Editing a nanobody against an OmpH family protein

The target is an OmpH family outer membrane protein. The site is a helical surface on which aromatic and aliphatic side chains lie among glutamines, serines and arginines.

Target sequence: MRTRLWLALFAAAPLLATGCARHHSQIAVVNVASLEQSWPKFQNYANQLQANFVAIRDSKLKPDEKRRQFAQLSQQSLRWQNEVSNDVRGAVQNIASQRNYQIVVTRQGVAFGGEDITDDVKAALKIPLTSPSPGSTK

Starting nanobody (VHH): QVQLVESGGGLVQPGGRLRLSCAASGFTRSLRFVQWYRQSPGTERELVAAILTDYNVTDYGDSVKGRFTISRDNAKTTVYLEMNSLKPEDTATYYCSAMVGEDQYWGRGTQVTVSS

The predicted pose of the binder on its target:
């Protein structure tokens, strides 16, 4: 019987090479259309604007008063758009600070690359990952 | 300041389709409230479709519901009118209108002719 084992080597554990490790990007991407589609607040504002539009259109108001009411509705639309845009910006800024992203862009402007943080933004804003359906509770 | 330019009109056979475009130029890059009107000779101008671009709130005249679709690009610099299943009675000059505050602006119009 000849067996000699000579190996007592301190192997430094290699730091974290997995065969499927993702390249970490300094750029993140947000799909704004996906946020809006699932966002109850956004959908509620859209529904109110639609109802008010129809009410003005079908009213017996004089043409000048209809034009003023449509101008007011357009300004309300802008104020609500600014509110929801600020909500998204706040969530994105917090995520970027926590994860060291240098730039966050919308999906529209990205041909390739970036880390998609859309679901993280949804979580931060309490937006469901799936749209509410008719007959769903709560 | 706001200049509206319509394009995409033309001659088409019944049952055909066209897409009209309305683009803003000059100092304003974003369109918020846009309407399409049409007028045939000897008639009053008729509302065809309207959009509030920030929320994609849309409305249509009864004669075009289900055949026409108003939309906009993501930058809100162009508004479209997709016209399907075109009929001879859709023949008209089509005008784009936009509101900026209480001021209403008009394009020059584009001709649509539906004829065999």
């Amino acid at each position: 019987m000849r067996t000699r084992l000579w190996l007592a080597l301190f192997a430094a554990a290699p730091l974290l090479a997995t065969g499927c490790a993702r390249h970490h990007s300094q750029i993140a991407v947000v799909n704004v259309a996906s946020l809006e589609q699932s966002w109850p607040k956004f959908q509620n504002y859209a529904n109110q604007l639609q109802a008010n539009f129809v009410a003005i259109r079908d009213s017996k108001l004089k043409p000048d008063e209809k034009r003023r009411q449509f101008a007011q509705l357009s300004q309300q639309s802008l104020r609500w758009q600014n509110e929801v845009s600020n909500d998204v910006r706040g969530a994105v800024q917090n995520i970027a600070s926590q994860r060291n992203y240098q730039i966050v862009v919308t999906r529209q402007g990205v041909a390739f690359g970036g880390e998609d943080i859309t679901d993280d933004v949804k979580a931060a804003l309490k937006i469901p990952l799936t749209s509410p359906s008719p007959g769903s509770t709560k | 300041q706001v200049q509206l330019v319509e394009s995409g009109g033309g001659l088409v056979q019944p049952g055909g389709r066209l897409r009209l475009s309305c683009a803003a130029s000059g100092f304003t890059r974003s369109l918020r409230f846009v309407q399409w009107y049409r007028q045939s000779p000897g008639t009053e101008r008729e509302l065809v479709a309207a959009i509030l671009t920030d929320y994609n709130v849309t409305d249509y005249g009864d004669s075009v519901k289900g055949r026409f679709t108003i939309s906009r690009d993501n930058a809100k610099t162009t508004v479209y009118l997709e016209m399907n299943s075109l009929k001879p009675e859709d023949t008209a000059t089509y005008y784009c209108s936009a509101m900026v505050g209480e001021d209403q602006y008009w394009g020059r119009g584009t001709q649509v002719t539906v004829s065999s």

None of these binders has been made or assayed, so every structure and outcome is a prediction. Residues are numbered sequentially along each chain, not by an antibody scheme. Each design is compared with the parent sequence, the best one so far, and its edits are carried forward only if it comes out ahead.

The first design, D54->N in CDR2, comes out level with the parent sequence in the prediction. Aspartate and asparagine both rest against target Q81, and neighbouring binder Y55 adds a contact with target S77. The two side chains are nearly the same shape, so the negative charge seems to contribute little. The edit is not kept.

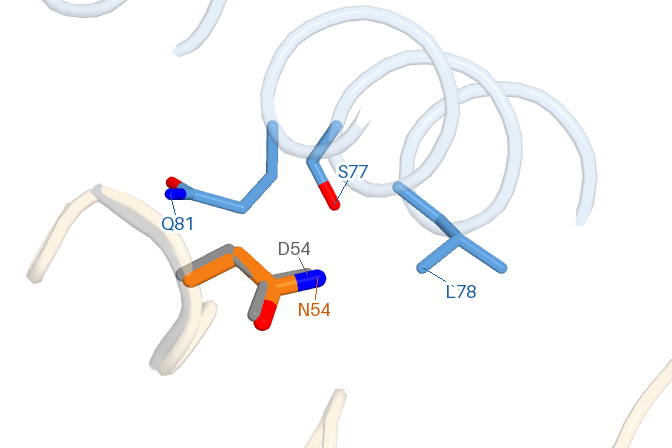
D54->N beside target S77, L78 and Q81, with the old side chain in gray, the new one in orange and target residues in blue. Throughout, dashed lines are the polar contacts of just the one model drawn; the discussion ignores those that don't recur across predictions.

With F33->R in CDR1, the design falls far behind. Binder F33 lies against target F53 and F70, whereas the arginine variant cannot be placed reliably on the target. A likely reason is the cost of pulling a charged group out of water to sit on these nonpolar rings.

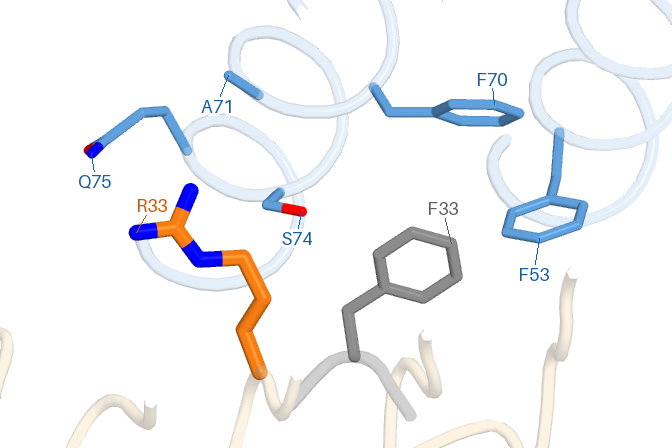
F33->R with target F53, F70, A71, S74 and Q75.

A50->V in CDR2 comes out far behind. The alanine touches target F53, and valine reaches F70 as well, but the whole binder shifts. Binder F33 gains target L73 and binder Y37 gains target R67, while binder R32, D54 and Y55 lose target L78, Q81 and Y45, respectively. The branched side chain appears too bulky to fit without disturbing the rest of the interface.

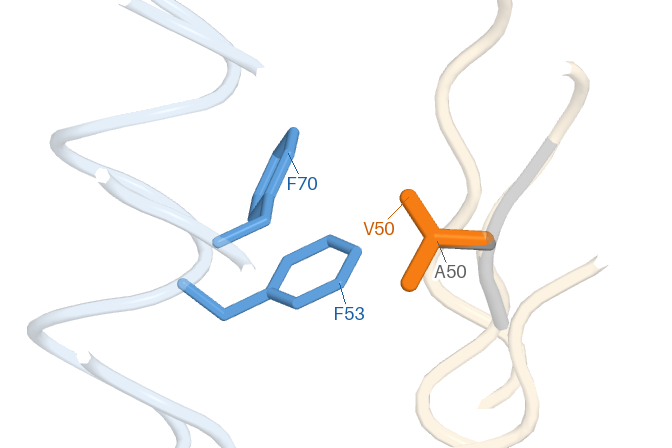
A50->V near target F53 and F70, with the old binder overlaid on the new pose.

The prediction puts Y55->V in CDR2 far behind the parent sequence. The tyrosine nestles among target F42, Y45, A46, L49, W80 and Q81, and hydrogen bonds to the backbone of W80 and Q81. With valine there is no dependable binding pose. Valine is hydrophobic, but probably too short to fill this largely aromatic pocket.

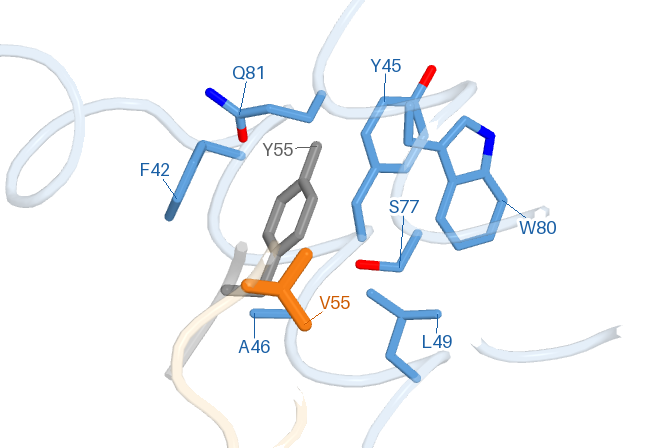
Y55->V overlaid on the parent pose, among target F42, Y45, A46, L49, W80 and Q81.

Pairing D59->E in CDR2 with E102->Y in CDR3 leaves the design far behind. In the parent, binder D59 touches target F53 and forms a salt bridge with R57, while binder E102 lies against target R68. The variant has no trustworthy pose. A longer acid might misalign the salt bridge, and tyrosine removes a negative charge near an arginine, but the two effects cannot be separated.

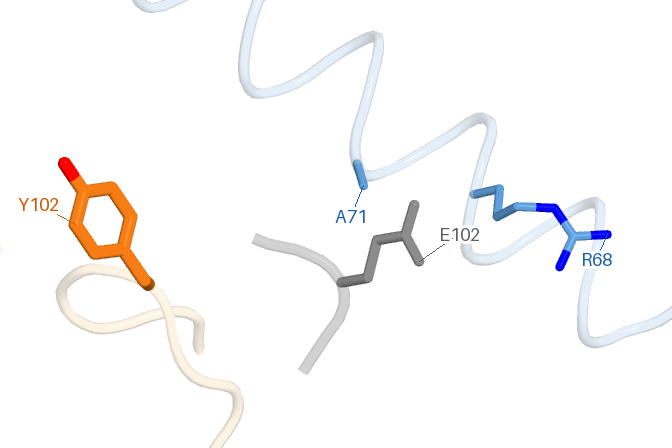
E102->Y overlaid on the parent pose, near target R68 and A71.

A design combining D54->E, Y55->N and D59->E, all in CDR2, comes out far behind. The original residues meet target Q81, the pocket around W80, and F53 and R57, respectively; the new ones cannot be located with confidence. Both acids keep their charge, and the earlier valine result makes loss of the ring at binder position 55 a plausible cause, though it is not isolated here.

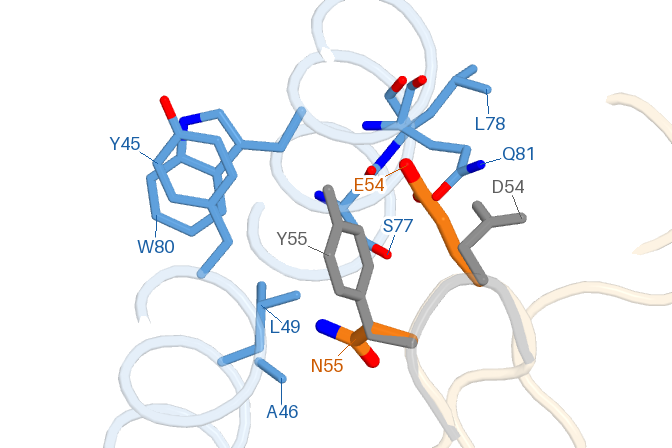
Y55->N and D54->E overlaid on the parent pose, with target Y45, L49, L78, W80 and Q81.

R32->M and F33->V together in CDR1 land far behind in the prediction. Binder R32 leans on target L78 in the parent, and binder F33 spans target F53 and F70. No convincing complex forms after the edits. Both replacements are nonpolar, so hydrophobicity alone seems insufficient. Valine may lack the necessary reach, although the methionine could also be responsible.

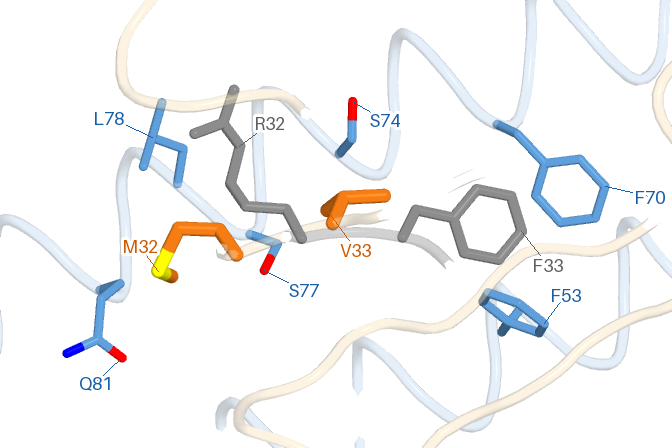
F33->V and R32->M with target F53, F70, S74 and L78.

D54->R comes out behind the parent sequence. Arginine keeps the aspartate's contact with target Q81 and adds a salt bridge to target E36, while binder V57 picks up target A46. These gains do not explain the decline. A new salt bridge need not be a net benefit, since it restrains a flexible side chain and takes water away from both charges.

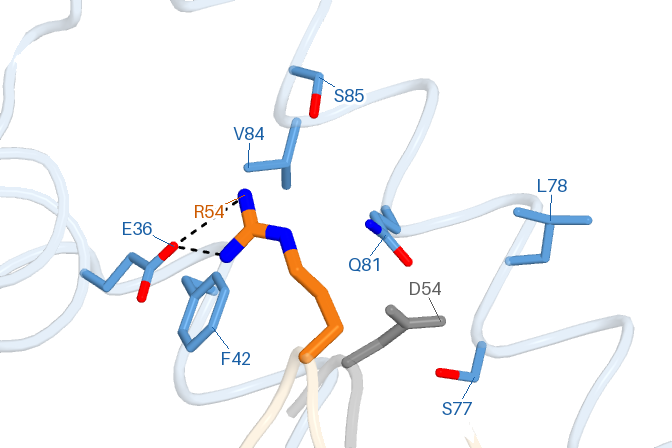
D54->R with target E36, F42, L78, Q81 and V84.

F33->E puts the design far behind. The ring that covers target F53 and F70 gives way to a carboxylate, and the binder no longer has a reliable placement. Since arginine does the same, the trouble is probably charge of either sign against this hydrophobic patch.

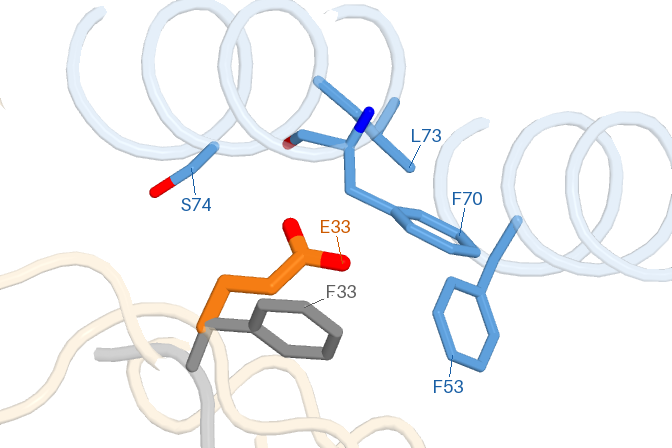
F33->E with target F53, F70, L73 and S74.

For Y55->E, the prediction is far behind that of the parent sequence. Where tyrosine fills the space between target Y45, L49 and W80, glutamate yields no credible pose. It offers much less nonpolar surface and would carry a charge into a pocket with no basic residue lining it, which likely explains the loss.

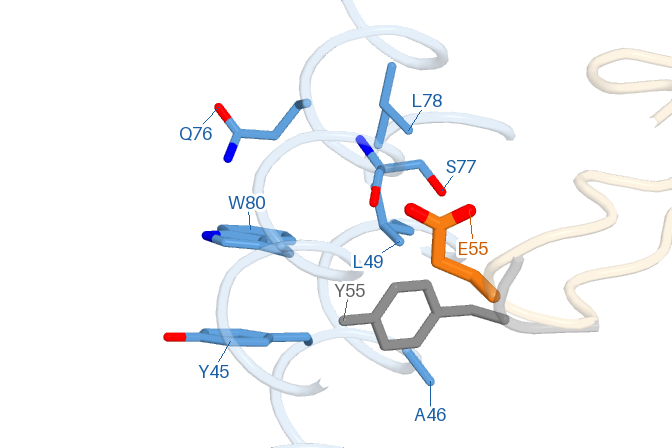
Y55->E overlaid on the parent pose, near target Y45, A46, L49 and W80.

The design with F33->L, Y55->G and V100->D, one edit in each CDR, comes out far behind. Its pose is too uncertain to read contacts from. In the parent, binder F33 covers target F53 and F70, binder Y55 occupies the pocket, and binder V100 has no consistent partner. Glycine would empty the pocket and loosen the loop, making it a natural suspect, but this design cannot judge any edit separately.

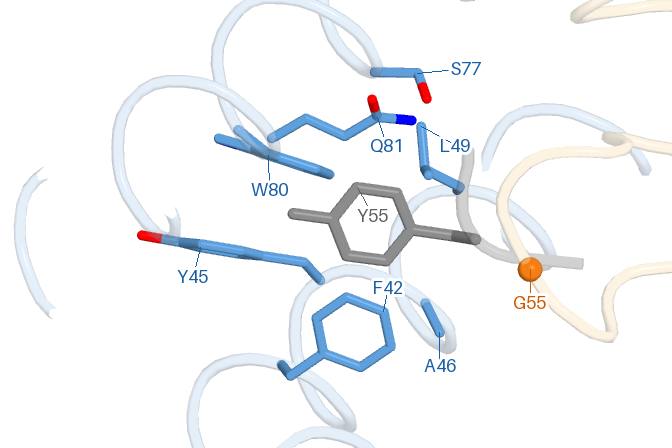
Y55->G among target F42, Y45, A46, L49, W80 and Q81.

F33->L with Y55->F comes out ahead in the prediction. Leucine keeps the contacts with target F53 and F70. Phenylalanine touches the same pocket residues as tyrosine, without the hydrogen bonds to the target backbone. Nearby, binder L52 gains target S77 and binder V57 gains target A46.

Either edit could supply the improvement. The pair does suggest that binder position 33 can do without an aromatic ring and position 55 without a hydroxyl. It also makes leucine an unlikely culprit in the preceding design. Both edits enter the parent sequence.

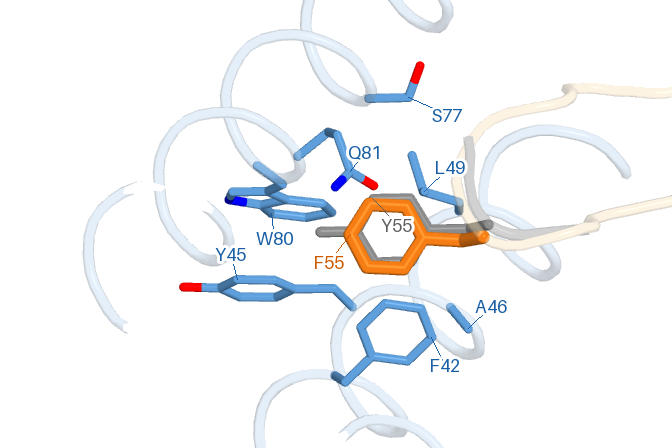
Y55->F among target F42, Y45, A46, L49, W80 and Q81.

Combining R29->A and R32->G in CDR1 with D54->N in CDR2 moves the design ahead. Binder position 29 has no lasting contact before or after. Binder G32 gives up the arginine's contact with target L78 and only grazes S74 and S77, while binder N54 stays on target Q81. Binder L33 now touches target S74 and makes a backbone hydrogen bond to it, binder F55 gains target S77, and binder L52 loses both serines.

D54->N alone made little difference earlier, which points tentatively to removal of the arginines. Glycine may let CDR1 settle closer to the helix. All three edits are carried forward.

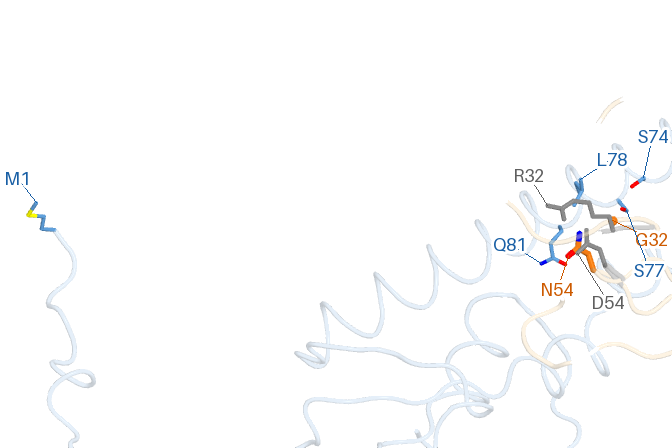
D54->N and R32->G with target S74, S77, L78 and Q81.

S30->Y in CDR1 with D59->L in CDR2 finishes about even with the parent sequence. Neither residue at binder position 30 engages the target steadily. Leucine gives up the salt bridge to target R57 but still touches R57 and F53, and adds V54. Binder L33 loses its hold on target S74, while binder L52 gains target F53 and S74 and binder N54 gains target S77. Added packing may offset the lost polar interactions. Neither edit is kept.

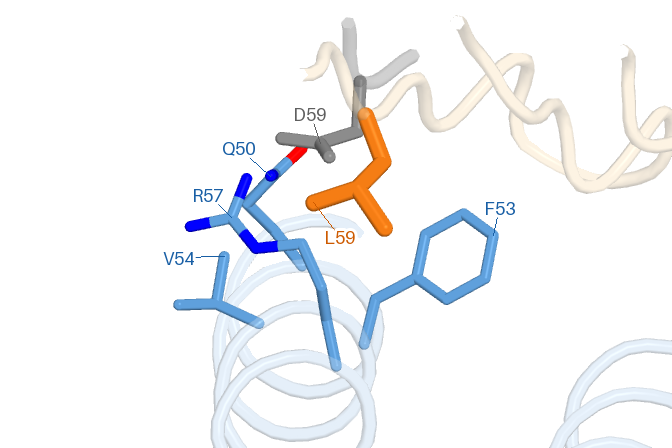
D59->L with target Q50, F53, V54 and R57.

L33->K and Q35->N in CDR1, together with F55->L in CDR2, come out far behind. In the parent, binder L33 sits on target F53, F70 and S74, binder Q35 brushes the same phenylalanines, and binder F55 fills the pocket. The variant has no well-defined pose. Lysine fits the pattern of charge being poorly tolerated at position 33, though the smaller side chains at 35 and 55 may contribute.

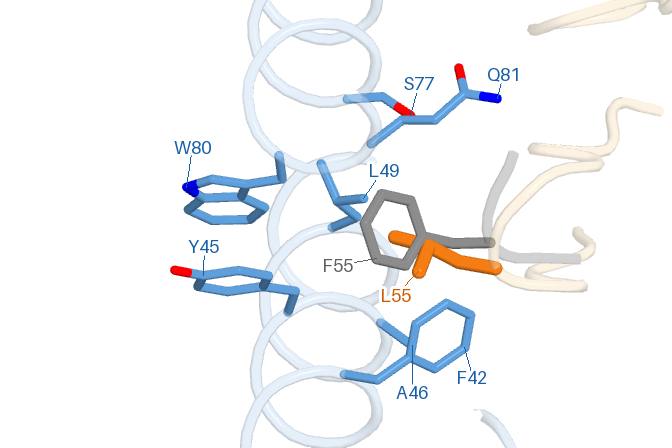
F55->L among target F42, Y45, A46, L49, W80 and Q81.

L31->I in CDR1 leaves the prediction essentially unchanged. The leucine has no stable target contact, and isoleucine only skims target L78. Binder S30 gains target L78, binder L52 trades target L73 for S77, and binder L33 loses its packing against target S74. This looks like a minor rearrangement at the rim of the interface, and the parent sequence stands.

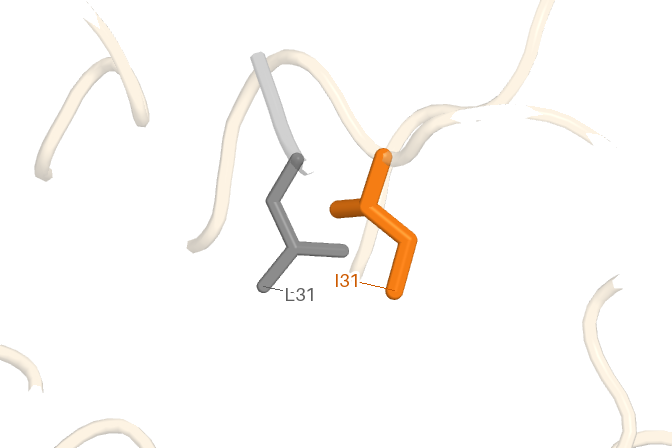
L31->I, with no target residue near enough to be drawn.

With L52->F in CDR2, the design comes out ahead. In the current parent the leucine touches target L49 and L73; phenylalanine keeps these and extends to F53 and S77. Binder framework residue L47 also meets target F53 and R57. In exchange, binder V57 loses target L49, and binder T58 loses its backbone hydrogen bond to target Q50. The larger ring probably fills the space between the helices more completely, outweighing those losses. The edit joins the parent sequence.

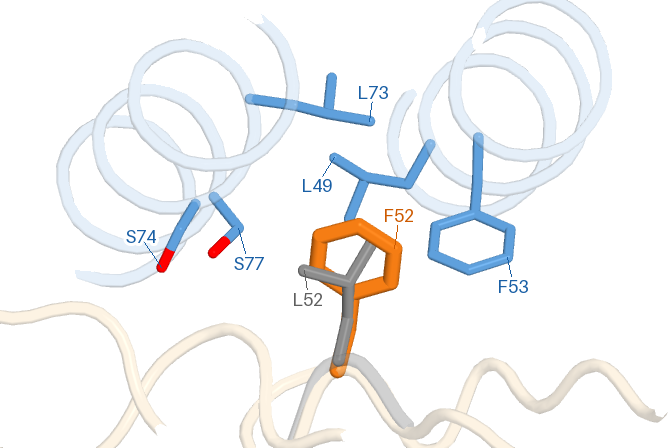
L52->F with target L49, F53, L73, S74 and S77.

F52->Y falls behind in the prediction and is not kept. Both rings touch target L49, F53, L73 and S77, and the only contact lost is between binder L47 and target R57. The contacts thus explain little. The added hydroxyl may be costly to bury in these mostly nonpolar surroundings.

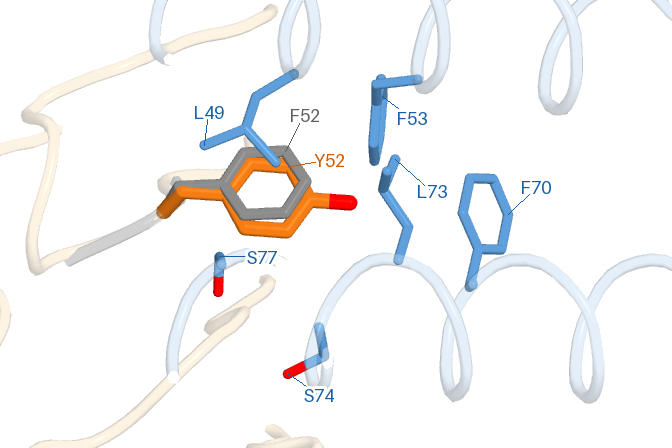
F52->Y with target L49, F53, F70, L73 and S77.

The best design overall carries R29->A, R32->G, F33->L, L52->F, D54->N and Y55->F. It comes out far ahead of the starting nanobody, and its interface is predicted with confidence.

Final sequence: QVQLVESGGGLVQPGGRLRLSCAASGFTASLGLVQWYRQSPGTERELVAAIFTNFNVTDYGDSVKGRFTISRDNAKTTVYLEMNSLKPEDTATYYCSAMVGEDQYWGRGTQVTVSS

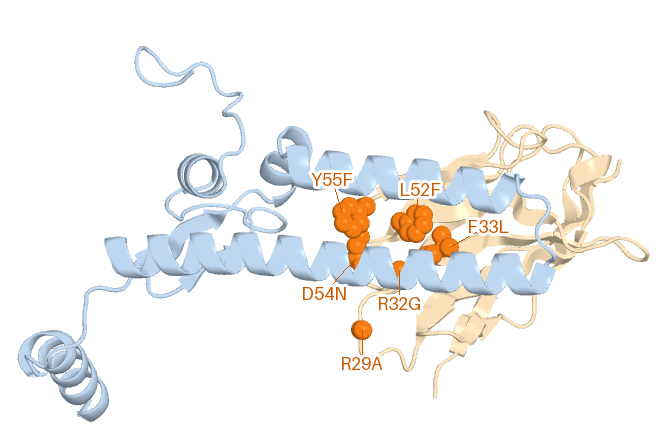
The final complex, with the target in pale blue, the binder in pale orange and side chains that differ from the start as orange spheres.

Against this target, the predictions favor a closely fitted nonpolar surface built on binder positions 33, 50, 52 and 55. Position 55 suits an aromatic ring in the pocket lined by target F42, Y45, A46, L49 and W80, and phenylalanine is sufficient. Position 52 does better with phenylalanine than with leucine or tyrosine against target L49, F53, L73 and S77. Position 33 accepts leucine or phenylalanine over target F53 and F70, and position 50 prefers alanine to valine beside target F53.

Around this core the predictions allow more freedom. Binder position 54 takes aspartate or asparagine, and small residues at 29 and 32 are favored as part of a combined change. Binder D59 pairs with target R57, although a design with leucine there holds level, and both designs with glutamate there, each carrying other edits, fall far behind. The unedited CDR3 adds contacts around target R67, F70, A71 and S74. For predicted binding, the things to avoid in the binder are charge at 33, a small or charged replacement for the ring at 55, added bulk at 50, a hydroxyl on the ring at 52 and arginine at 54.